Q: What are the two sequences?

A: The target, an inhibitor I9 domain-containing protein from Dinoroseobacter: MDTTLKVHIGLKPQAAQTLKALPSEARDAWVEKHIHAHPVTFETFETYGFLSCTLDRADMLSTVKAAPEVDWVEIDRKMSAI

The starting design, a 94-residue minibinder: SEEVRRRFENFLRDLMEDVKRKSGKDVSEELREFESEVRSLFERMVETDSVEEADEIMKEIFKLAKELIEKYGVSTRYLVRLYNILRDVIEAKQ

Q: Where do they meet?

A: The binder's third and fourth helices face the target's helical Thr47 and Tyr48, strand residues His8, Trp72 and Glu74, and loop residues Phe50, Asp76 and Lys78. All structures and binding changes here are computed, not measured. Each round replaces binder residues in the incumbent, the best design so far.

Q: The binder's Asp55 grazes target Tyr48, Leu79 packs on target Phe50, and Arg87 forms a salt bridge with target Asp76 while lying against Lys78. True or false: asparagine in place of Asp55, phenylalanine in place of Leu79 and isoleucine in place of Arg87 would boost affinity.

A: False; predicted affinity falls sharply. No reliable bound arrangement emerges, and the three effects cannot be separated.

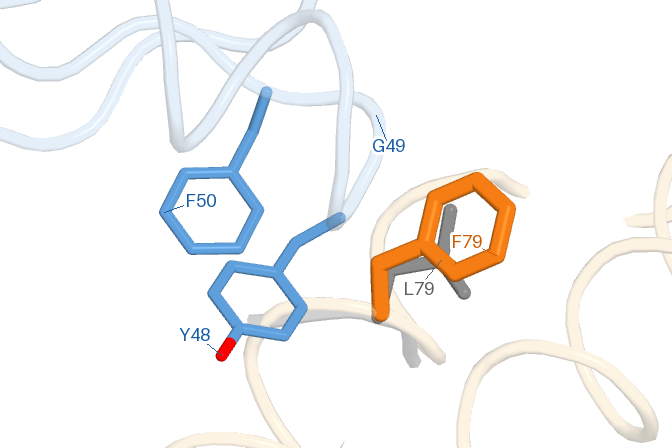
Phenylalanine (orange) in place of the binder's Leu79 (gray), with target Tyr48 and Phe50 in blue. The close-ups each come from a single predicted structure, whose polar contacts are dashed; the discussion ignores those that don't recur across predictions.

Q: Does glutamine in place of Arg87, the partner of target Asp76, make a better binder by itself?

A: No, a much worse one in the prediction. Gln87 keeps no lasting target contact. The salt bridge probably outweighs any repulsion between arginine and the target's Lys78.

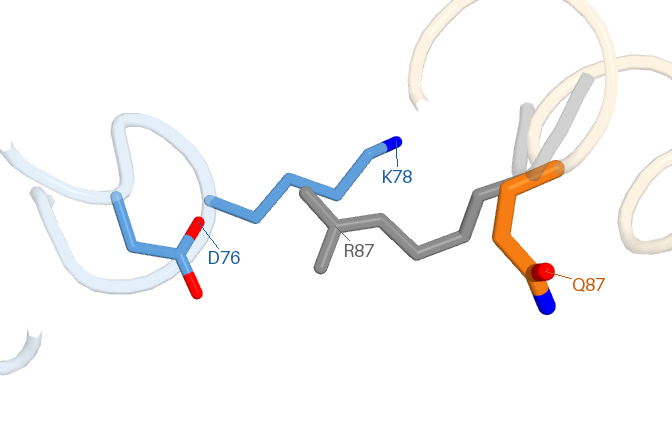
Glutamine in place of Arg87, beside target Asp76 and Lys78.

Q: The binder's Arg7 has no regular target contact, Phe62 rests on target Tyr48, and Arg87 pairs with target Asp76. Might lysine in place of Arg7, with tyrosine in place of both Phe62 and Arg87, weaken binding?

A: Yes, far poorer binding is expected, with no dependable placement on the target. Losing the salt bridge may contribute.

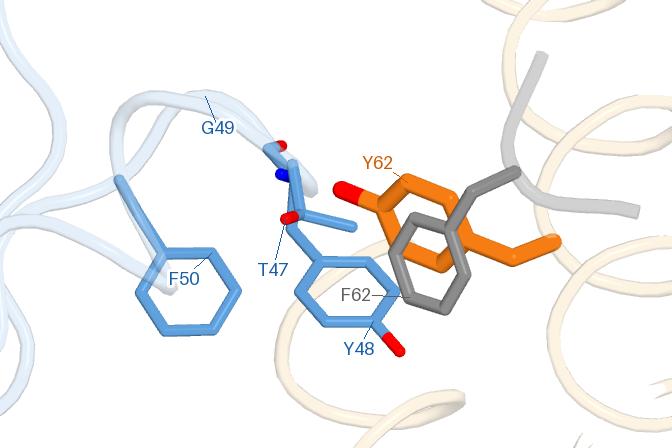
Tyrosine in place of Phe62, near target Thr47, Tyr48 and Phe50.

Q: True or false: alanine in place of Leu79, which packs on target Phe50, would raise affinity.

A: False; computed affinity drops steeply. Alanine still touches Phe50, but the binder's Met58 leaves target Tyr48, Lys59 leaves target Thr47, and Lys66 loses its hydrogen bond to the Thr47 backbone. Leucine's bulk may keep the third helix properly seated.

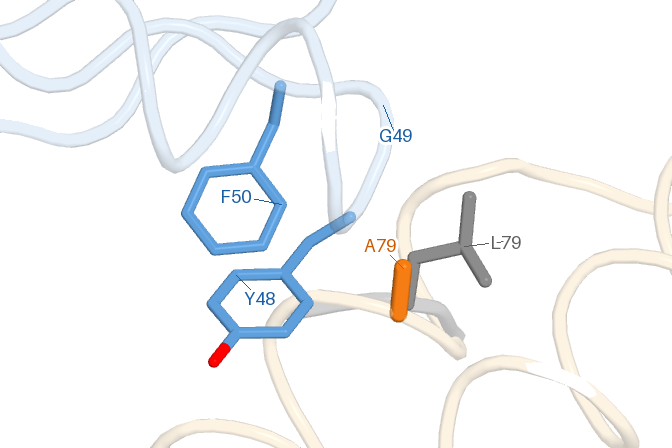
Alanine in place of Leu79, beside target Tyr48 and Phe50.

Q: The binder's Tyr83 lies against target Tyr48 and Phe50. Does histidine in place of Tyr83 improve the binder?

A: No, it is predicted to be far worse, with no convincing bound structure. A smaller, more polar ring probably suits this aromatic patch poorly.

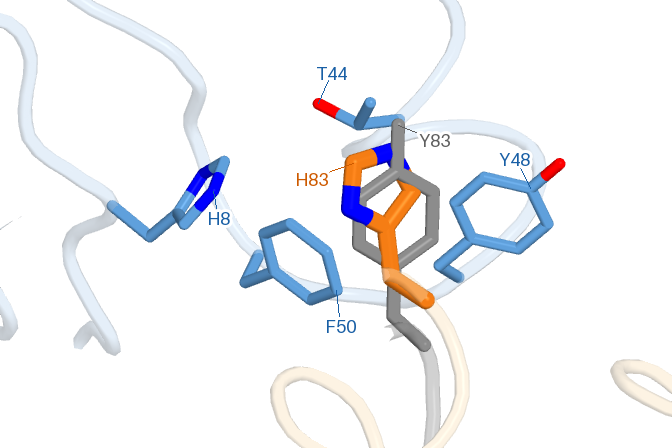
Histidine in place of Tyr83, with target His8, Tyr48 and Phe50.

Q: Leu79 contacts target Phe50, while Arg87 and Asp88 form salt bridges with target Asp76 and Lys78, respectively. Might histidine in place of Leu79, isoleucine in place of Arg87 and glutamine in place of Asp88 give poorer binding?

A: Yes, much poorer binding is expected. His79 hydrogen-bonds to the target's Tyr48 backbone, and the binder's Asn84 to target Glu74. These apparently cannot make up for the lost packing and salt bridges.

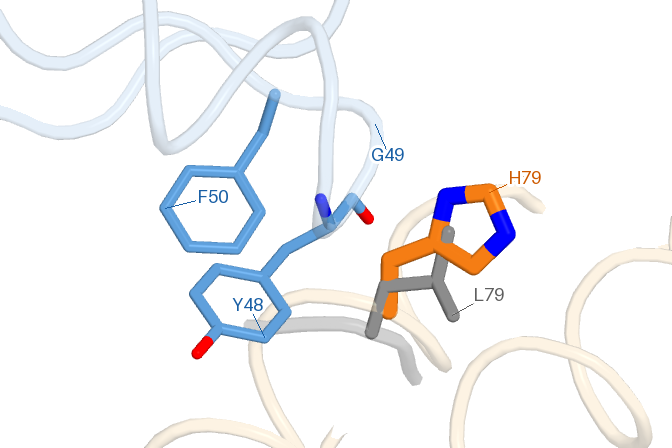
Histidine in place of Leu79, near target Tyr48 and Phe50.

Q: The binder's Arg77 packs on target Trp72 and Glu74 and forms a salt bridge with the latter. True or false: serine in place of Arg77 would strengthen binding.

A: False; modelled affinity goes down a long way. Serine touches only Trp72, and the binder's Lys66 lets go of target Thr47 and Tyr48. Serine is probably too short to engage Glu74.

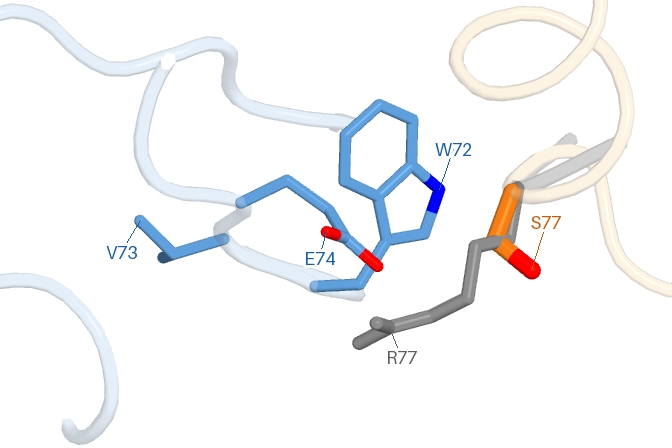
Serine in place of Arg77, by target Trp72 and Glu74.

Q: Does tyrosine in place of Phe62, which rests on target Tyr48, make a better binder on its own?

A: No, a far worse one, as computed. Tyr62 keeps the packing and hydrogen-bonds to the Tyr48 backbone, but the binder's Lys66 loses its target contacts and its Arg77 leaves target Trp72. Accommodating the hydroxyl may shift the binder.

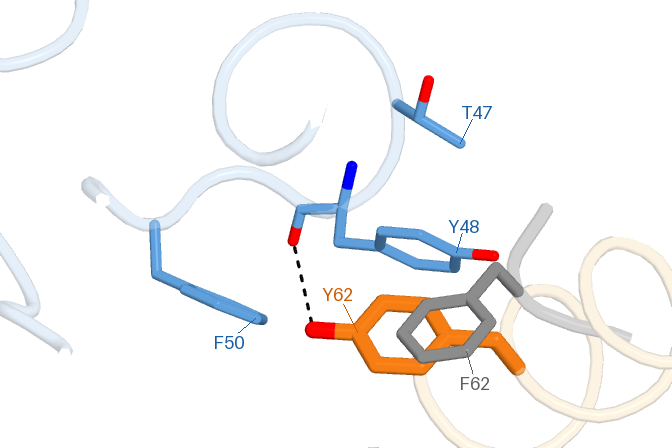
Tyrosine in place of Phe62, with target Thr47, Tyr48 and Phe50.

Q: The binder's Phe62 touches target Tyr48, its Arg77 target Trp72 and Glu74, and its Tyr83 target Tyr48 and Phe50. Might isoleucine in place of Phe62, methionine in place of Arg77 and arginine in place of Tyr83 weaken binding?

A: Yes, far weaker binding is expected, and the complex has no trustworthy geometry. Putting a charge against the aromatic patch and losing the Glu74 pairing are both plausible causes.

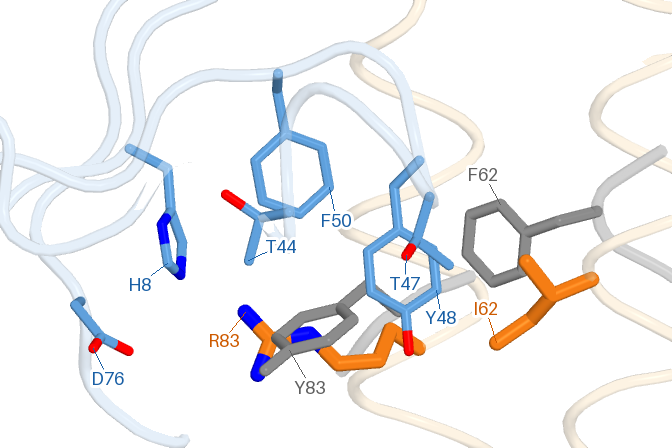
Arginine in place of Tyr83 and isoleucine in place of Phe62, around target Thr47, Tyr48 and Phe50.

Q: True or false: alanine in place of Phe62, the ring against target Tyr48, would boost affinity.

A: True, predicted affinity goes up, and this variant becomes the incumbent. Ala62 touches target Thr47 and Tyr48. The binder's Leu79 and Leu82 now reach Tyr48 and its Tyr83 reaches target His8, though Lys59 leaves Thr47. Removing the ring probably lets the fourth helix settle closer.

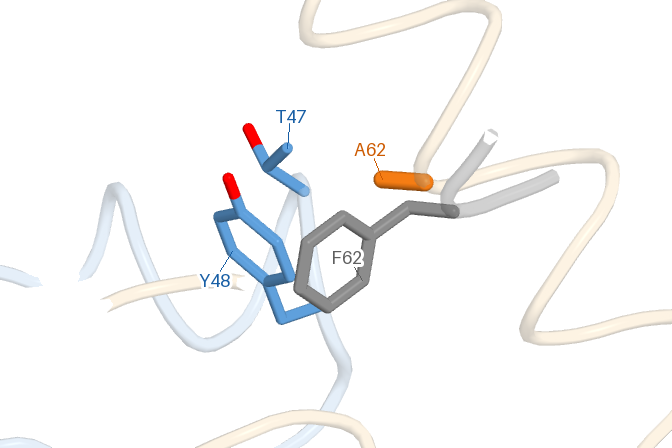
Alanine in place of Phe62, beside target Thr47 and Tyr48.

Q: The binder's Arg7 now sits near the target's own Arg77. The binder's Arg77 contacts target Trp72 and Glu74, and Leu86 brushes target Tyr48. Does leucine in place of Arg7, with glutamine in place of both Arg77 and Leu86, improve the binder?

A: Yes, it is predicted to, and all three carry forward in the new incumbent. Leu7 makes no lasting target contact, Gln77 packs on Trp72 and hydrogen-bonds to Glu74, and Gln86 hydrogen-bonds to Tyr48. The binder's Val80 gains target Glu74, while Met58 leaves Tyr48 and Ala62 leaves target Thr47. Less repulsion and the new hydrogen bonds may help, but no replacement can be credited alone.

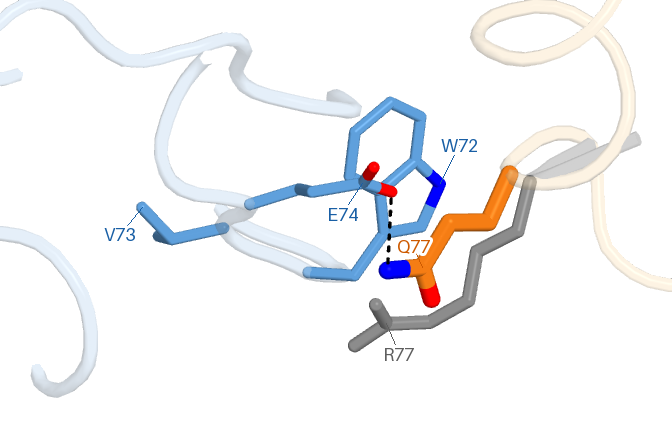
Glutamine in place of Arg77, by target Trp72 and Glu74.

Q: Ile69 has no regular target contact, Gln77 engages target Trp72 and Glu74, and Asn84 skims target Asp76 and Arg77. Might alanine in place of Ile69, arginine in place of Gln77 and aspartate in place of Asn84 give poorer binding?

A: Yes, poorer binding is expected. The restored arginine touches only Trp72. Asp84 pairs with target Arg77 but sits near the like-charged Asp76. The binder's Arg81 picks up Glu74, other hydrogen bonds rearrange, and Leu79 leaves target Phe50. The repulsion and lost packing may outweigh the new pairings.

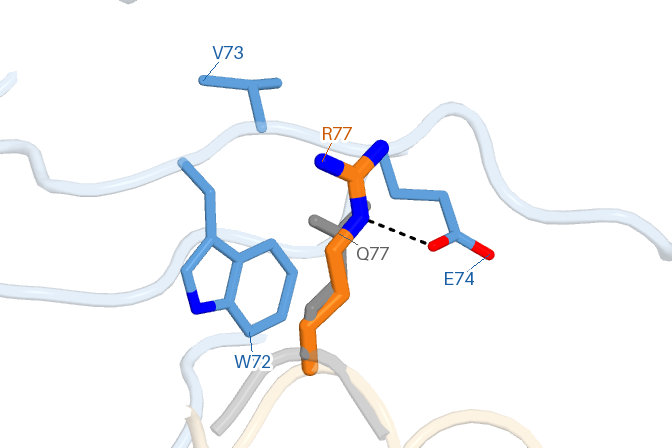
Arginine in place of Gln77, with target Trp72 and Glu74.

Q: Leu7 makes no lasting target contact, Leu79 packs on target Tyr48 and Phe50, and Leu82 on Tyr48. True or false: arginine in place of Leu7, phenylalanine in place of Leu79 and glutamate in place of Leu82 would raise affinity.

A: False; predicted affinity falls heavily. Phe79 and Glu82 keep those partners, but the binder's Lys66 loses target Thr47 and Tyr48, and Val80 loses target Glu74. Extra bulk or charge beside Tyr48 may disturb the fit.

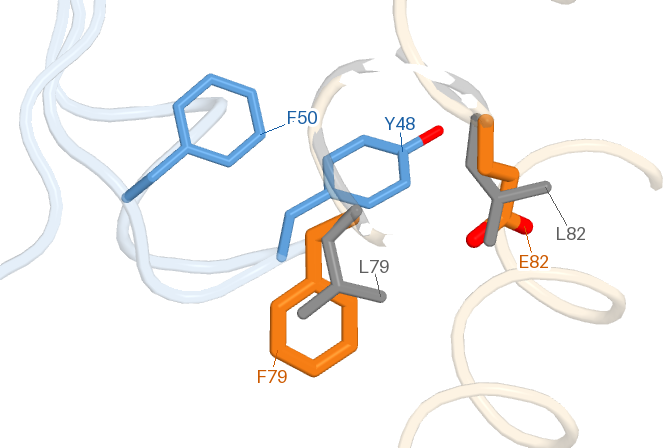
Phenylalanine in place of Leu79 and glutamate in place of Leu82, near target Tyr48 and Phe50.

Q: Gln77 meets target Trp72 and Glu74, Asn84 skims target Asp76 and Arg77, and Arg87 pairs with Asp76. Do arginine in place of Gln77, aspartate in place of Asn84 and glutamine in place of Arg87 make a better binder?

A: No, a much worse one in the prediction. The restored arginine regains its Glu74 salt bridge, but Gln87 only grazes target Lys78, and Asp84 packs on Lys78 close to Asp76. That target aspartate has swapped a positive partner for a negative neighbor, a likely penalty.

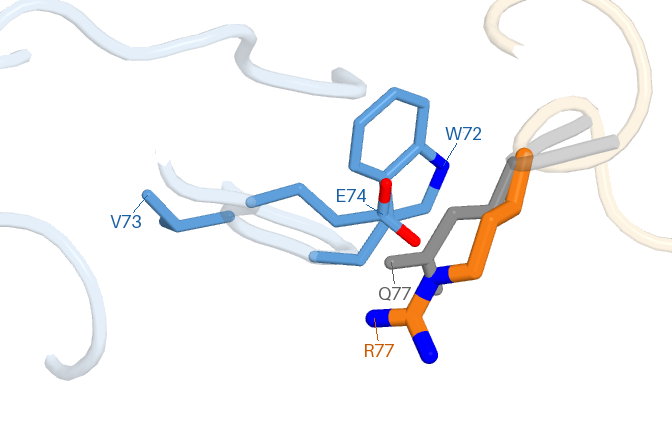
Arginine in place of Gln77, beside target Trp72 and Glu74.

Q: Tyr83 now packs on target His8, Thr44, Tyr48 and Phe50. Might glycine in place of Tyr83 weaken binding?

A: Yes, weaker binding is expected. Only a faint touch on Tyr48 survives. Glycine presumably leaves the patch uncovered, and it also tends to destabilize helices.

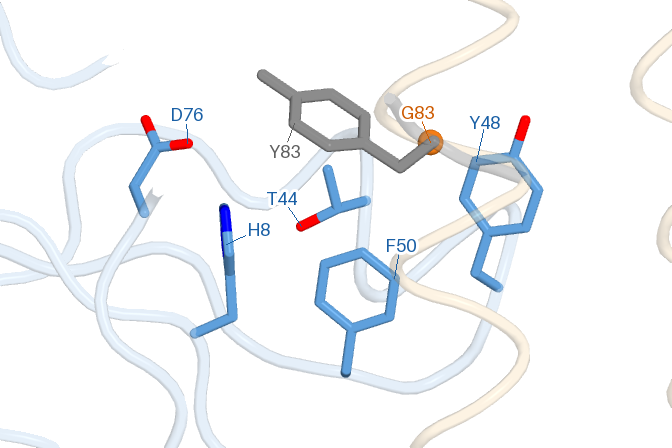
Glycine in place of Tyr83, with target His8, Thr44, Tyr48 and Phe50.

Q: Tyr83 covers that patch, Lys66 bonds to the target's Thr47 backbone and packs on Tyr48, and Glu91 pairs with target Lys78. True or false: glutamine in place of both Lys66 and Glu91, with methionine in place of Tyr83, would boost affinity.

A: False; predicted affinity stays about level, and the incumbent stands. Met83 retains target His8, Tyr48 and Phe50, and Gln66 bonds to the Tyr48 backbone. Gln91 and the binder's Arg87 both leave Lys78. Methionine seems to supply much of the ring's packing, though opposing effects could be cancelling.

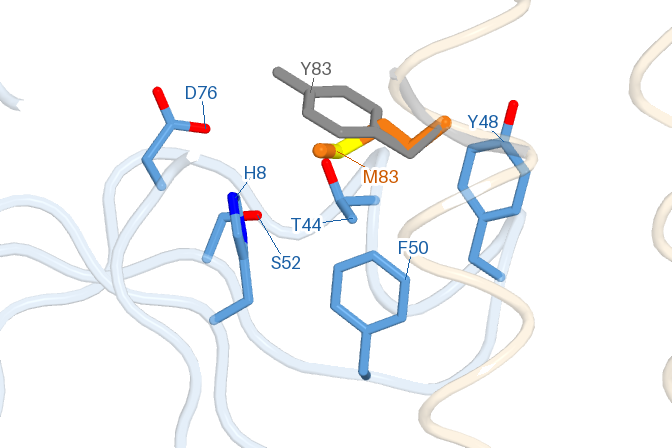
Methionine in place of Tyr83, among target His8, Tyr48 and Phe50.

Q: Leu82 rests on target Tyr48, Tyr83 covers the aromatic patch, and Arg87 pairs with target Asp76. Do isoleucine in place of Leu82, methionine in place of Tyr83 and valine in place of Arg87 improve the binder?

A: No, it is predicted to be far worse. Met83 packs as in the previous round, but Ile82 hardly reaches Tyr48 and Val87 merely brushes target Lys78. The missing salt bridge is a likely contributor.

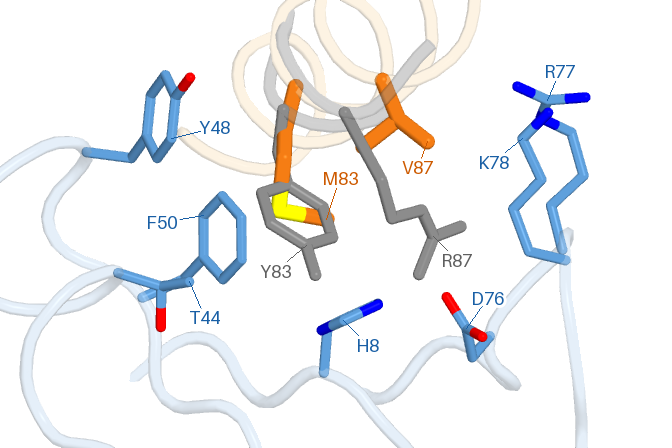
Methionine in place of Tyr83 and valine in place of Arg87, with target Tyr48, Phe50, Asp76 and Lys78.

Q: Which design is best overall?

A: The incumbent from round eleven: SEEVRRLFENFLRDLMEDVKRKSGKDVSEELREFESEVRSLFERMVETDSVEEADEIMKEIAKLAKELIEKYGVSTQYLVRLYNIQRDVIEAKQ

It carries leucine in place of Arg7, alanine in place of Phe62, and glutamine in place of both Arg77 and Leu86. It is predicted to bind far better than the start, with a confidently modelled interface.

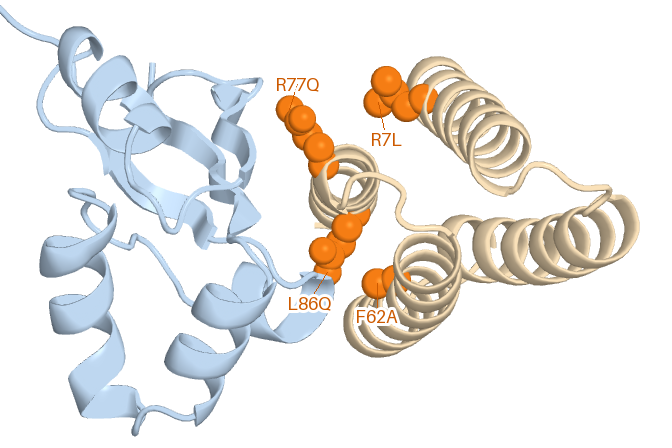
The final complex, target pale blue and binder pale orange, with side chains that differ from the start as orange spheres.

Q: What does this target want from a binder?

A: The predictions favor nonpolar packing around the target's His8, Tyr48, Phe50 and Trp72, supplied by the binder's Leu79, Val80, Leu82 and Tyr83. Position 62 does best small, and 83 needs hydrophobic bulk, with methionine a possible alternative.

Around that patch, they favor arginine at binder position 87 for target Asp76 and a long polar side chain at 77 for target Glu74. The binder's Lys66, Thr76 and Gln86 add hydrogen bonds, and Glu91 a salt bridge, though none is tested alone.

They argue against a ring at 62, alanine at 79, serine at 77, histidine or glycine at 83, and giving up Arg87. Aspartate at 84 and rings at 79 also look unfavorable, but appear only alongside other replacements.